The target was the ribosomal subunit interface protein from Lewinellaceae, possibly a single domain of it.

Target sequence: MNVLIHAPWQVNEWFENLAKESIEKLETYYDRIERADIYLKNDESDPERGKTVEIRLAIPQNDLFAAAHSDEIEKALNEATHKIRRQLIKRKELLNKH

Starting antibody Fv, numbered sequentially along each chain: VH: EVQLVESGGDLVKPGGSLKLSCAASRFTFSRYAMSWVRQTPDKRLEWVATITGRRGKAYYPDSVKGRFTISRDNAKNTLYLQMSSLRSEDTAMYYCARIFAISDIYWGQGTSVTVSS VL: DVVMTQTPLSLPVSLGDQASISCRSSQSLDDFDGDSLLHWYLQKPGQSPKVLMYKVSDRASGVSDRFSGSGSGTDFTLKISRVEAEDLGVYFCSQEDYWPVTFGAGTKLELK

Predicted structure:
């Protein structure tokens, strides 16, 4: 699975590895994730919700998308990852019925 | 139905090594993440390792990381656990399991590992 | 790690009794749409664990409707409406919402 991180700033290596590891673990639930795109945003005018993580997973049929906002980028990553995992589980359940 | 059969459990001395095997059948093995879970003598269950089906990415808890290696041979429908630097606290029944399957969770019968002087 | 706490650890019953087993997690297993990955297993004497309930309330294939699961957040319950001899053994809860997968210590359902 290709995992790509998109940010308007230089992302430190530790966070980049944390994000990639978090998304790669999703393959434990579904073997056909082809690509993941992680978009990082920072709105400095909103200190409580200005850190945004958006995740798009390329899977068969339609892609999955989730986003989260927080005062810390790591919290936003954890929440967005939790959301996308639940969508992935539901998609796998629907595909198994067919 | 899914069938998982473990083998290779033995009595070993501390510091020793052992390789466990799990024969899988009656499902498309390569499509599923596979795991090892152990049950210690006090009956507690502990996750030991997981490996993804297609890319073979492995994950471990800190208690075994660096000492245990999970692997798979998708052509032979077989899951492995290579254990090294064994300690007395590694004494357990080791189960092969398909636990990241949302509606179809299966465990094998287990294979016994005893680490004792 | 998410700690799963089961109570009671031992539950003596008579056949025909109603039984209730509790599982509490150290952090919320709430999901965005109500699908907590909390599972229940039964391990009968001399056997491996077998899944009984998945996702809180979904009975595994072949499991009697005498079993029901409920709960959300940090508190989850397994109920048996009428205990039969085949229900005796050790019940475990587990969670997959967070890495690593963790298990409760077990509840032994046994005759008086």
């Amino acid at each position: 699975m290709n995992v790509l991180i998109h940010a308007p700033w230089q992302v430190n290596e530790w966070f980049e590895n944390l994000a990639k590891e978090s998304i790669e673990k999703l393959e434990t639930y579904y073997d056909r994730i082809e690509r993941a795109d992680i978009y990082l945003k920072n709105d400095e005018s909103d200190p409580e919700r200005g850190k945004t993580v958006e995740i798009r997973l390329a899977i068969p049929q339609n892609d999955l998308f989730a986003a989260a906002h927080s005062d810390e980028i790591e919290k936003a990553l954890n929440e967005a990852t939790h959301k996308i995992r639940r969508q992935l589980i539901k998609r796998k359940e629907l595909l198994n019925k067919h | 139905e899914v069938q998982l059969v473990e083998s290779g459990g033995d009595l070993v001395k501390p510091g020793g090594s052992l390789k466990l095997s799990c024969a899988a059948s009656r499902f498309t093995f390569s499509r599923y993440a596979m795991s090892w879970v152990r049950q210690t003598p006090d009956k507690r269950l502990e996750w030991v390792a997981t490996i993804t089906g297609r890319r073979g990415k492995a994950y471990y808890p800190d208690s075994v990381k660096g000492r245990f290696t999970i692997s798979r041979d998708n052509a032979k429908n077989t899951l492995y656990l290579q254990m090294s630097s064994l300690r007395s606290e590694d004494t357990a029944m080791y189960y092969c399991a398909r636990i990241f399957a949302i509606s179809d969770i299966y465990w094998g019968q287990g294979t016994s590992v005893t680490v004792s002087s | 790690d998410v700690v799963m706490t089961q109570t009671p650890l031992s539950l003596p019953v008579s056949l025909g009794d109603q039984a209730s087993i509790s599982c509490r997690s150290s952090q919320s297993l709430d999901d965005f749409d109500g699908d907590s990955l909390l599972h229940w297993y039964l391990q009968k004497p001399g056997q491996s664990p077998k899944v009984l309930m998945y996702k809180v309330s979904d009975r595994a294939s072949g499991v009697s409707d005498r079993f029901s699961g409920s709960g959300s957040g940090t508190d989850f319950t397994l109920k048996i409406s009428r205990v039969e001899a085949e229900d005796l053994g050790v019940y475990f809860c587990s969670q997959e919402d967070y890495w690593p997968v963790t298990f409760g210590a077990g509840t032994k359902l046994e005759l008086k």

Every structure and every effect on binding described here was computed, not measured.

The first mutant carried glutamate in place of light-chain Asp35, in CDR-L1, and predicted binding was about that of the starting design. The aspartate had formed a salt bridge with the target's Lys90, whereas the longer glutamate paired with its Arg86. One basic partner seems to have served as well as the other. The starting design remained the incumbent, the best so far and the basis for the next mutant.

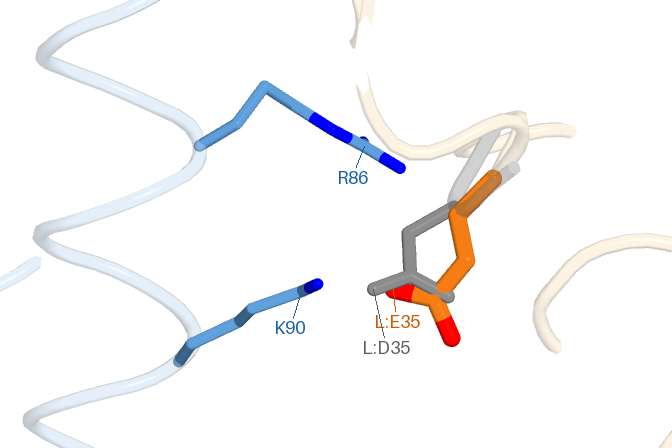
Glutamate in place of light-chain Asp35, with the old side chain in gray, the new one in orange and target Arg86 and Lys90 in blue. The close-ups each come from a single predicted structure, whose polar contacts are dashed; only those that persist from model to model count as bonds in the text.

Consider valine in place of heavy-chain Phe100, in CDR-H3, which left modelled binding essentially unchanged. The phenyl ring had rested against the target's Thr28 and Tyr29, and the smaller valine made no lasting contact. Light-chain Glu96 meanwhile moved a backbone hydrogen bond from target Tyr29 to Arg85. The ring was apparently dispensable in this setting, though removing it gained nothing.

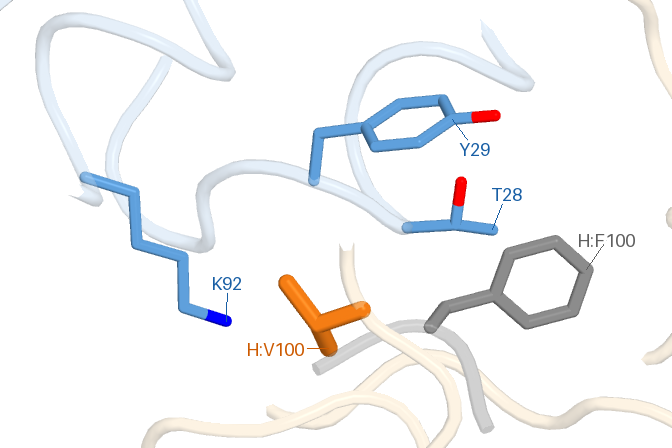
Valine in place of heavy-chain Phe100, beside target Thr28, Tyr29 and Lys92.

With threonine in place of heavy-chain Arg54, in CDR-H2, predicted affinity stayed level with the incumbent's. The arginine had hydrogen-bonded to the backbone of Asp31, in a target loop, and formed a salt bridge with Glu34 on the adjoining strand. Threonine gave up the bridge but still hydrogen-bonded to Asp31, suggesting that the charge pair contributed little.

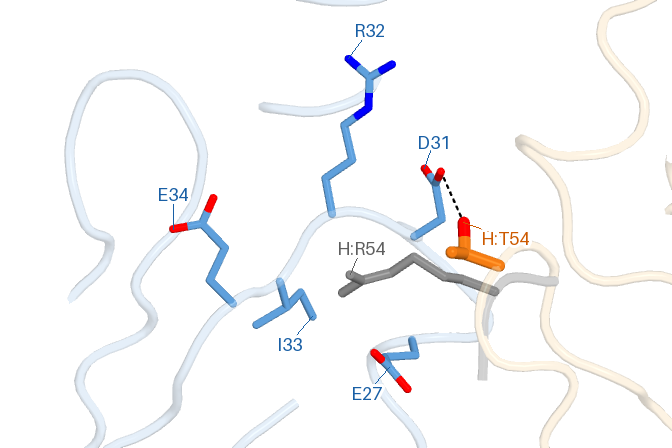
Threonine in place of heavy-chain Arg54, near target Asp31, Arg32, Ile33 and Glu34.

When glycine stood in place of heavy-chain Thr52, also in CDR-H2, computed binding was reduced. Threonine had fitted against Glu27 and Thr28 on a target helix, and glycine, having no side chain, held neither. Heavy-chain Tyr59 also lost touch with target Thr28, and light-chain Lys55 lost its salt bridge to target Glu93. The compact threonine probably helped seat the loop on the helix, so it stayed.

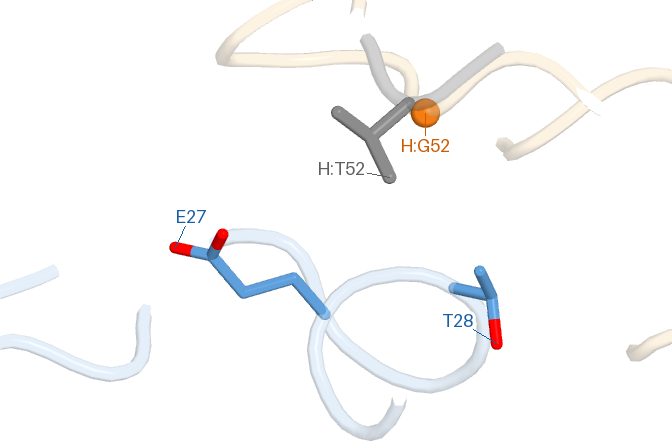
Glycine in place of heavy-chain Thr52, facing target Glu27 and Thr28.

According to the prediction, the mutant with alanine in place of heavy-chain Tyr59, in CDR-H2, bound less well than the incumbent. The tyrosine had lain against the target's Lys25 and Thr28. Alanine kept no steady contact, and heavy-chain Thr52 came away from Thr28 too. A broad ring can cover the hydrocarbon portion of a lysine as a methyl group cannot, which may explain the loss.

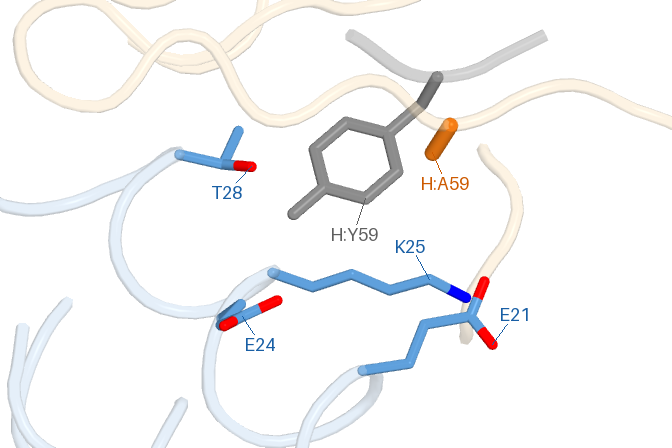
Alanine in place of heavy-chain Tyr59, with target Glu21, Glu24, Lys25 and Thr28.

The mutant with leucine in place of light-chain Phe32, in CDR-L1, was expected to bind about as strongly as the incumbent. Phenylalanine had leaned on the target's Lys83, while leucine found no consistent partner, so that contact seemed to matter little at this stage. Heavy-chain Tyr59 again slipped off target Thr28, as it had in several mutants with unchanged outcomes.

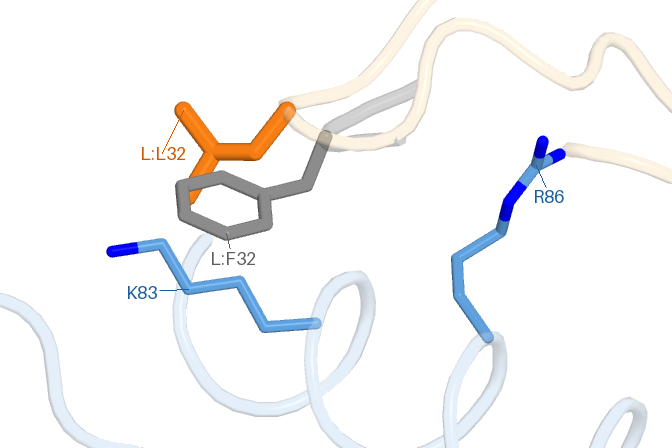
Leucine in place of light-chain Phe32, near target Lys83 and Arg86.

Asparagine in place of heavy-chain Arg54 brought no real change in predicted binding. The amide kept the hydrogen bond to the backbone of target Asp31 and nestled against that residue, but the salt bridge to Glu34 was gone. As with threonine, a neutral polar side chain that reached Asp31 appeared sufficient. The incumbent was still the starting design.

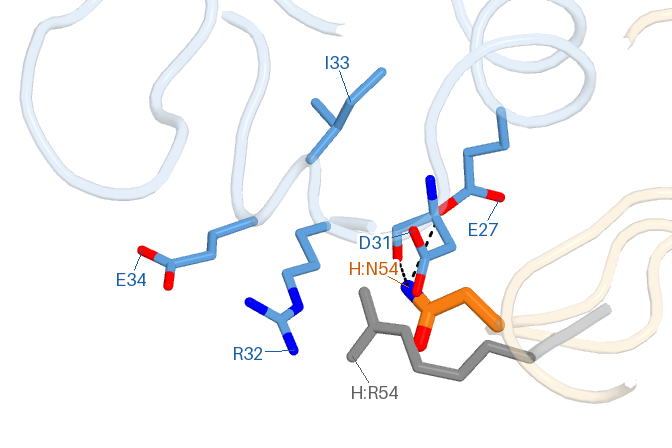
Asparagine in place of heavy-chain Arg54, near target Asp31, Arg32, Ile33 and Glu34.

Next came glycine in place of heavy-chain Ile102, in CDR-H3, which improved modelled binding. Isoleucine had pressed against Ile89 and Glu93 on a target helix, and glycine only grazed them. Elsewhere, light-chain Leu37 gained contact with target Arg85, and light-chain Glu96 made a new hydrogen bond to target Tyr29. Light-chain Asp33 lost its salt bridge to target Lys90, and heavy-chain Tyr59 left Thr28.

A contact is not necessarily a benefit. Removing the branched side chain may have let the surrounding loops settle more comfortably, or allowed a backbone shape that suits glycine. This mutant became the incumbent.

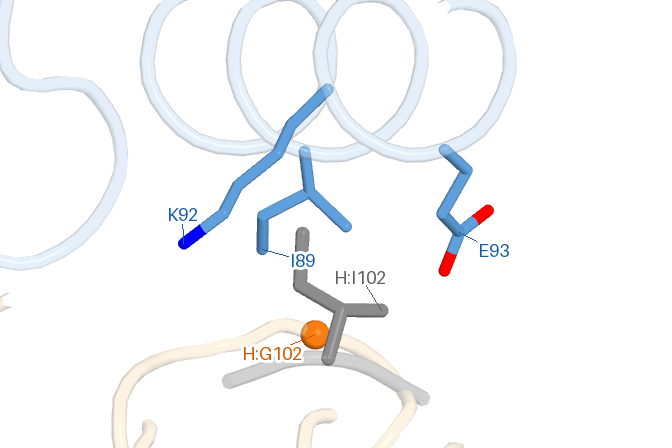
Glycine in place of heavy-chain Ile102, opposite target Ile89, Lys92 and Glu93.

With tyrosine in place of heavy-chain Phe100, predicted affinity sank below that of the new incumbent. The ring kept target Tyr29 but left Thr28, and the residue gained a backbone hydrogen bond to target Lys92. Light-chain Leu37 and Glu96 lost their newly won contacts, light-chain Asp97 switched its salt bridge from target Arg85 to Arg86, and light-chain Asp33 regained target Lys90. Since valine had been tolerated, albeit in the earlier background, the likelier problem was accommodating the added hydroxyl. Phenylalanine stayed.

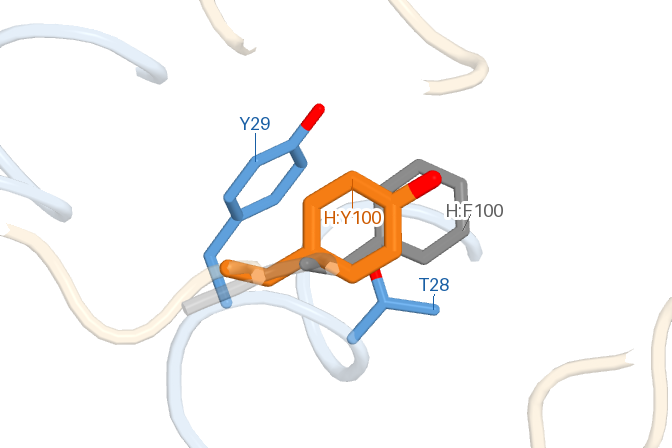
Tyrosine in place of heavy-chain Phe100, beside target Thr28 and Tyr29.

With proline in place of heavy-chain Ser103, in CDR-H3, computed binding was enhanced. Serine had scarcely reached the target's Glu93, whereas the proline ring sat against it, although light-chain Lys55 lost its salt bridge to that glutamate. Proline restricts the backbone and offers a compact nonpolar surface, and either property could have helped next to the flexible glycine. The incumbent now carried both Gly102 and Pro103 in its heavy chain.

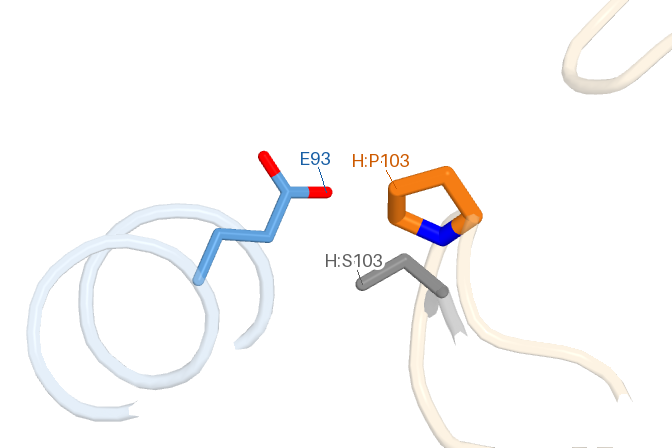
Proline in place of heavy-chain Ser103, next to target Glu93.

The prediction had the mutant with aspartate in place of heavy-chain Tyr59 binding far worse than the incumbent. Aspartate still touched the target's Lys25 and even formed a salt bridge with it. However, heavy-chain Thr52 lost target Thr28, and heavy-chain Arg31 and Tyr32 both let go of target Lys92. Together with the alanine result, this suggested that the position needed the ring's bulk, for which a charge pair was no replacement. Nearby acidic residues on the target may have added repulsion.

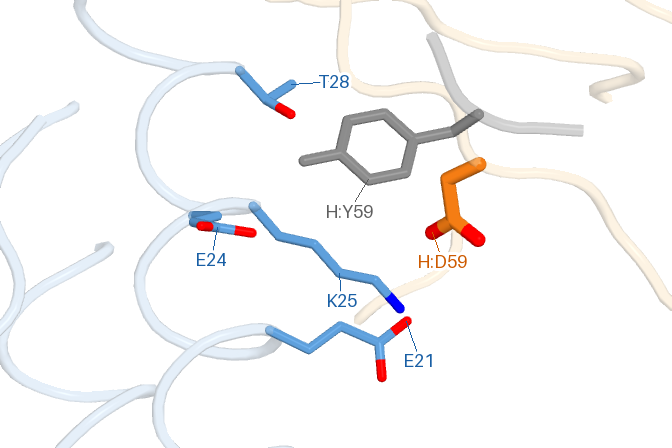
Aspartate in place of heavy-chain Tyr59, with target Glu21, Glu24, Lys25 and Thr28.

The mutant with histidine in place of light-chain Asp30, in CDR-L1, was expected to bind about as tightly as the incumbent. The aspartate had had no regular partner, and histidine reached the target's His82, but light-chain Tyr98 lost that same residue. Heavy-chain Ala101 picked up target Tyr29 and Ile89, and light-chain Lys55 recovered its bridge to target Glu93, while heavy-chain Arg54 lost a hydrogen bond to the backbone of target Ile33. Gains and losses apparently cancelled, and the substitution was not kept.

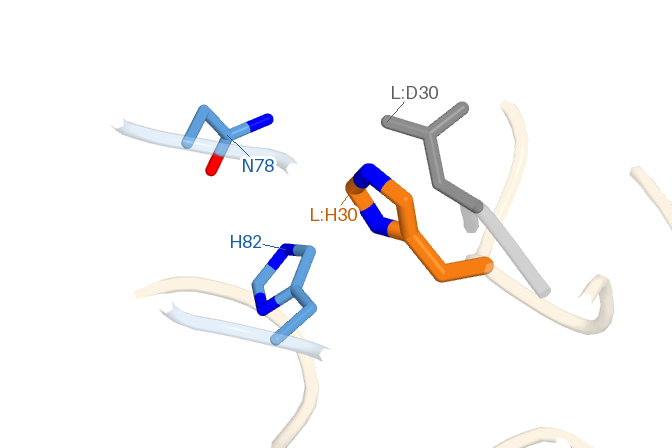
Histidine in place of light-chain Asp30, near target Asn78 and His82.

Glutamine in place of light-chain Asp35 was a step back from the incumbent in predicted binding. Both side chains merely brushed the target's Arg86, and no other contact changed, so the contacts did not explain the result. Because glutamate had been tolerated in the starting design, one possibility is that a negative charge helped near this basic surface even without a close pairing.

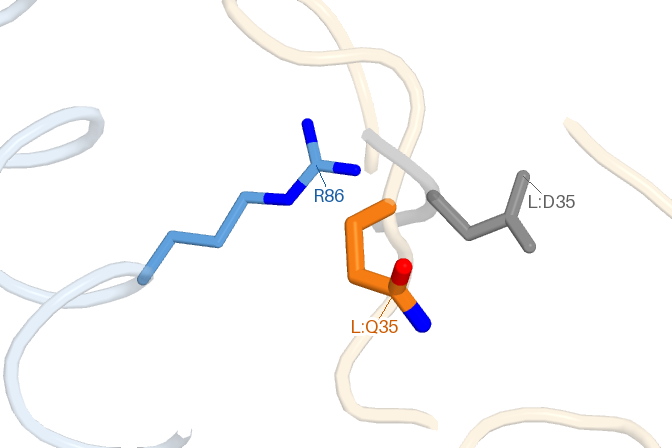
Glutamine in place of light-chain Asp35, near target Arg86.

Then there was asparagine in place of light-chain Trp99, in CDR-L3, which hurt modelled binding badly. The indole had spanned the target's Lys25 and Thr28, and asparagine retained only Lys25. The losses spread: light-chain Phe32 left target Glu79, light-chain Leu37 left target Arg85, and heavy-chain Arg54 lost its bond to the backbone of target Ile33. A restored salt bridge from light-chain Asp33 to target Lys90 did not compensate. The large, flat ring probably anchored the antibody on this helix.

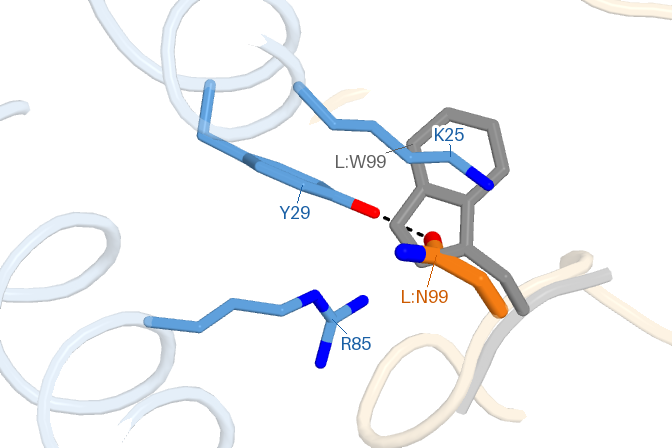
Asparagine in place of light-chain Trp99, with the old binder laid onto the new pose and target Lys25, Tyr29 and Arg85 drawn.

With phenylalanine in place of heavy-chain Gly102, predicted affinity fell far below the incumbent's. The ring made firm contact with target Glu93, which glycine had hardly touched. Light-chain Leu37 shifted from target Arg85 to Arg86, and light-chain Asp33 and Asp35 bridged to target Lys90 and Arg86, respectively. Heavy-chain Arg31 and Arg55, however, lost hydrogen bonds to target Lys92 and Ile33. Both isoleucine and phenylalanine had now fared worse than glycine, consistent with bulk here pushing the antibody out of its preferred fit.

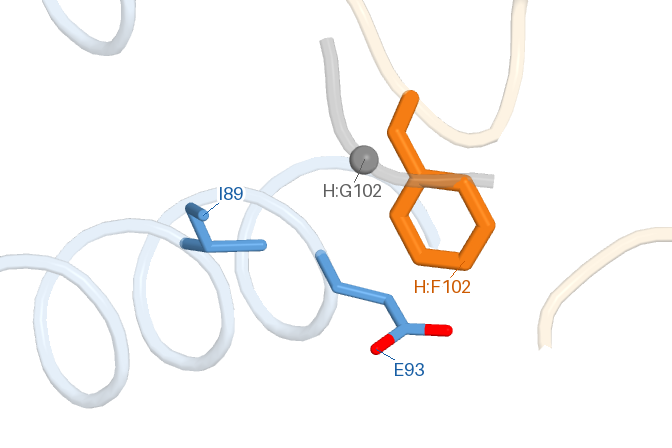
Phenylalanine in place of heavy-chain Gly102, opposite target Ile89 and Glu93.

When arginine stood in place of heavy-chain Pro103, computed binding was sharply reduced. Like proline, arginine lay against the target's Glu93, but it formed no salt bridge despite the opposite charges. Heavy-chain Tyr59 regained target Thr28, while heavy-chain Arg31 lost its backbone hydrogen bond to target Lys92, light-chain Leu37 lost target Arg85, and light-chain Glu96 lost its hydrogen bond to target Tyr29. With serine also inferior, proline's advantage seemed to lie in its compact, rigid shape more than in simply reaching Glu93.

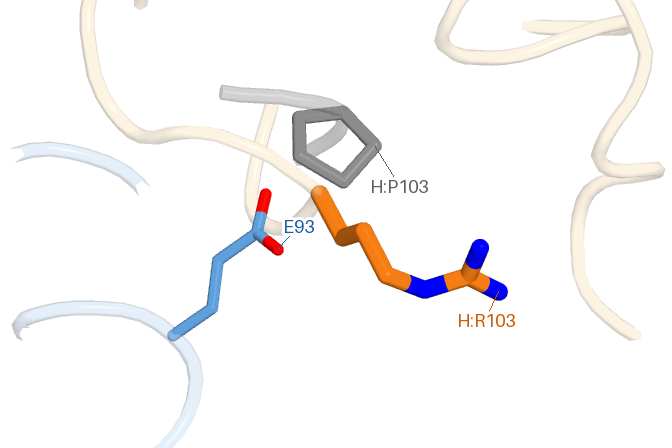
Arginine in place of heavy-chain Pro103, next to target Glu93.

The best design overall thus carried glycine in place of heavy-chain Ile102 and proline in place of heavy-chain Ser103. It was predicted to bind far better than the starting design, and its interface was modelled with confidence.

Final sequence: VH: EVQLVESGGDLVKPGGSLKLSCAASRFTFSRYAMSWVRQTPDKRLEWVATITGRRGKAYYPDSVKGRFTISRDNAKNTLYLQMSSLRSEDTAMYYCARIFAGPDIYWGQGTSVTVSS VL: DVVMTQTPLSLPVSLGDQASISCRSSQSLDDFDGDSLLHWYLQKPGQSPKVLMYKVSDRASGVSDRFSGSGSGTDFTLKISRVEAEDLGVYFCSQEDYWPVTFGAGTKLELK

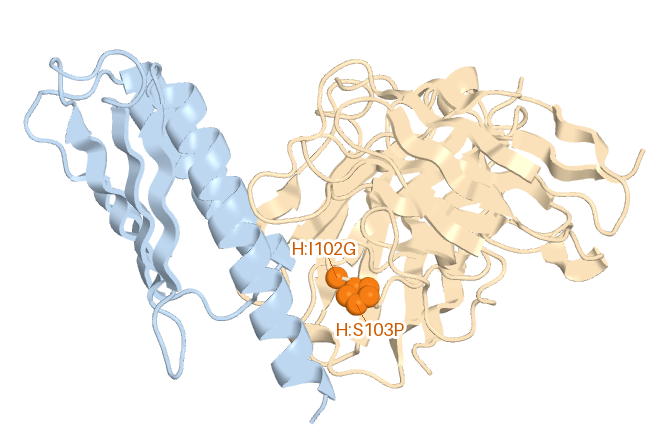
The whole final complex, with the target in pale blue, the binder in pale orange and the side chains that differ from the start as orange spheres.

The predictions favored a binder that covered the target's helical patch at Lys25, Glu27 and Thr28 with well-fitting, uncharged side chains: large aromatic rings at light-chain 99 and heavy-chain 59, and a compact threonine at heavy-chain 52. Shrinking any of these was costly. Opposite the target's Ile89 to Glu93, they favored a lean CDR-H3, with glycine at heavy-chain 102 and proline at 103. The final model also had light-chain Leu37 against target Arg85, light-chain Glu96 bonded to target Tyr29, and heavy-chain Arg31 bonded to target Lys92. Those positions were never varied, but their contacts repeatedly vanished in mutants predicted to be weaker.

Other positions were more forgiving. Heavy-chain 54 accepted neutral polar residues that reached target Asp31, light-chain 30 accepted histidine, and in the starting design light-chain 32 and heavy-chain 100 accepted smaller nonpolar residues. Light-chain 35 seemed best left acidic. The predictions argued against bulk at heavy-chain 102, a long charged side chain at 103, an added hydroxyl on the ring at 100, and giving up an aromatic surface for a salt bridge. On this highly charged target, they favored a good fit over extra charge pairs.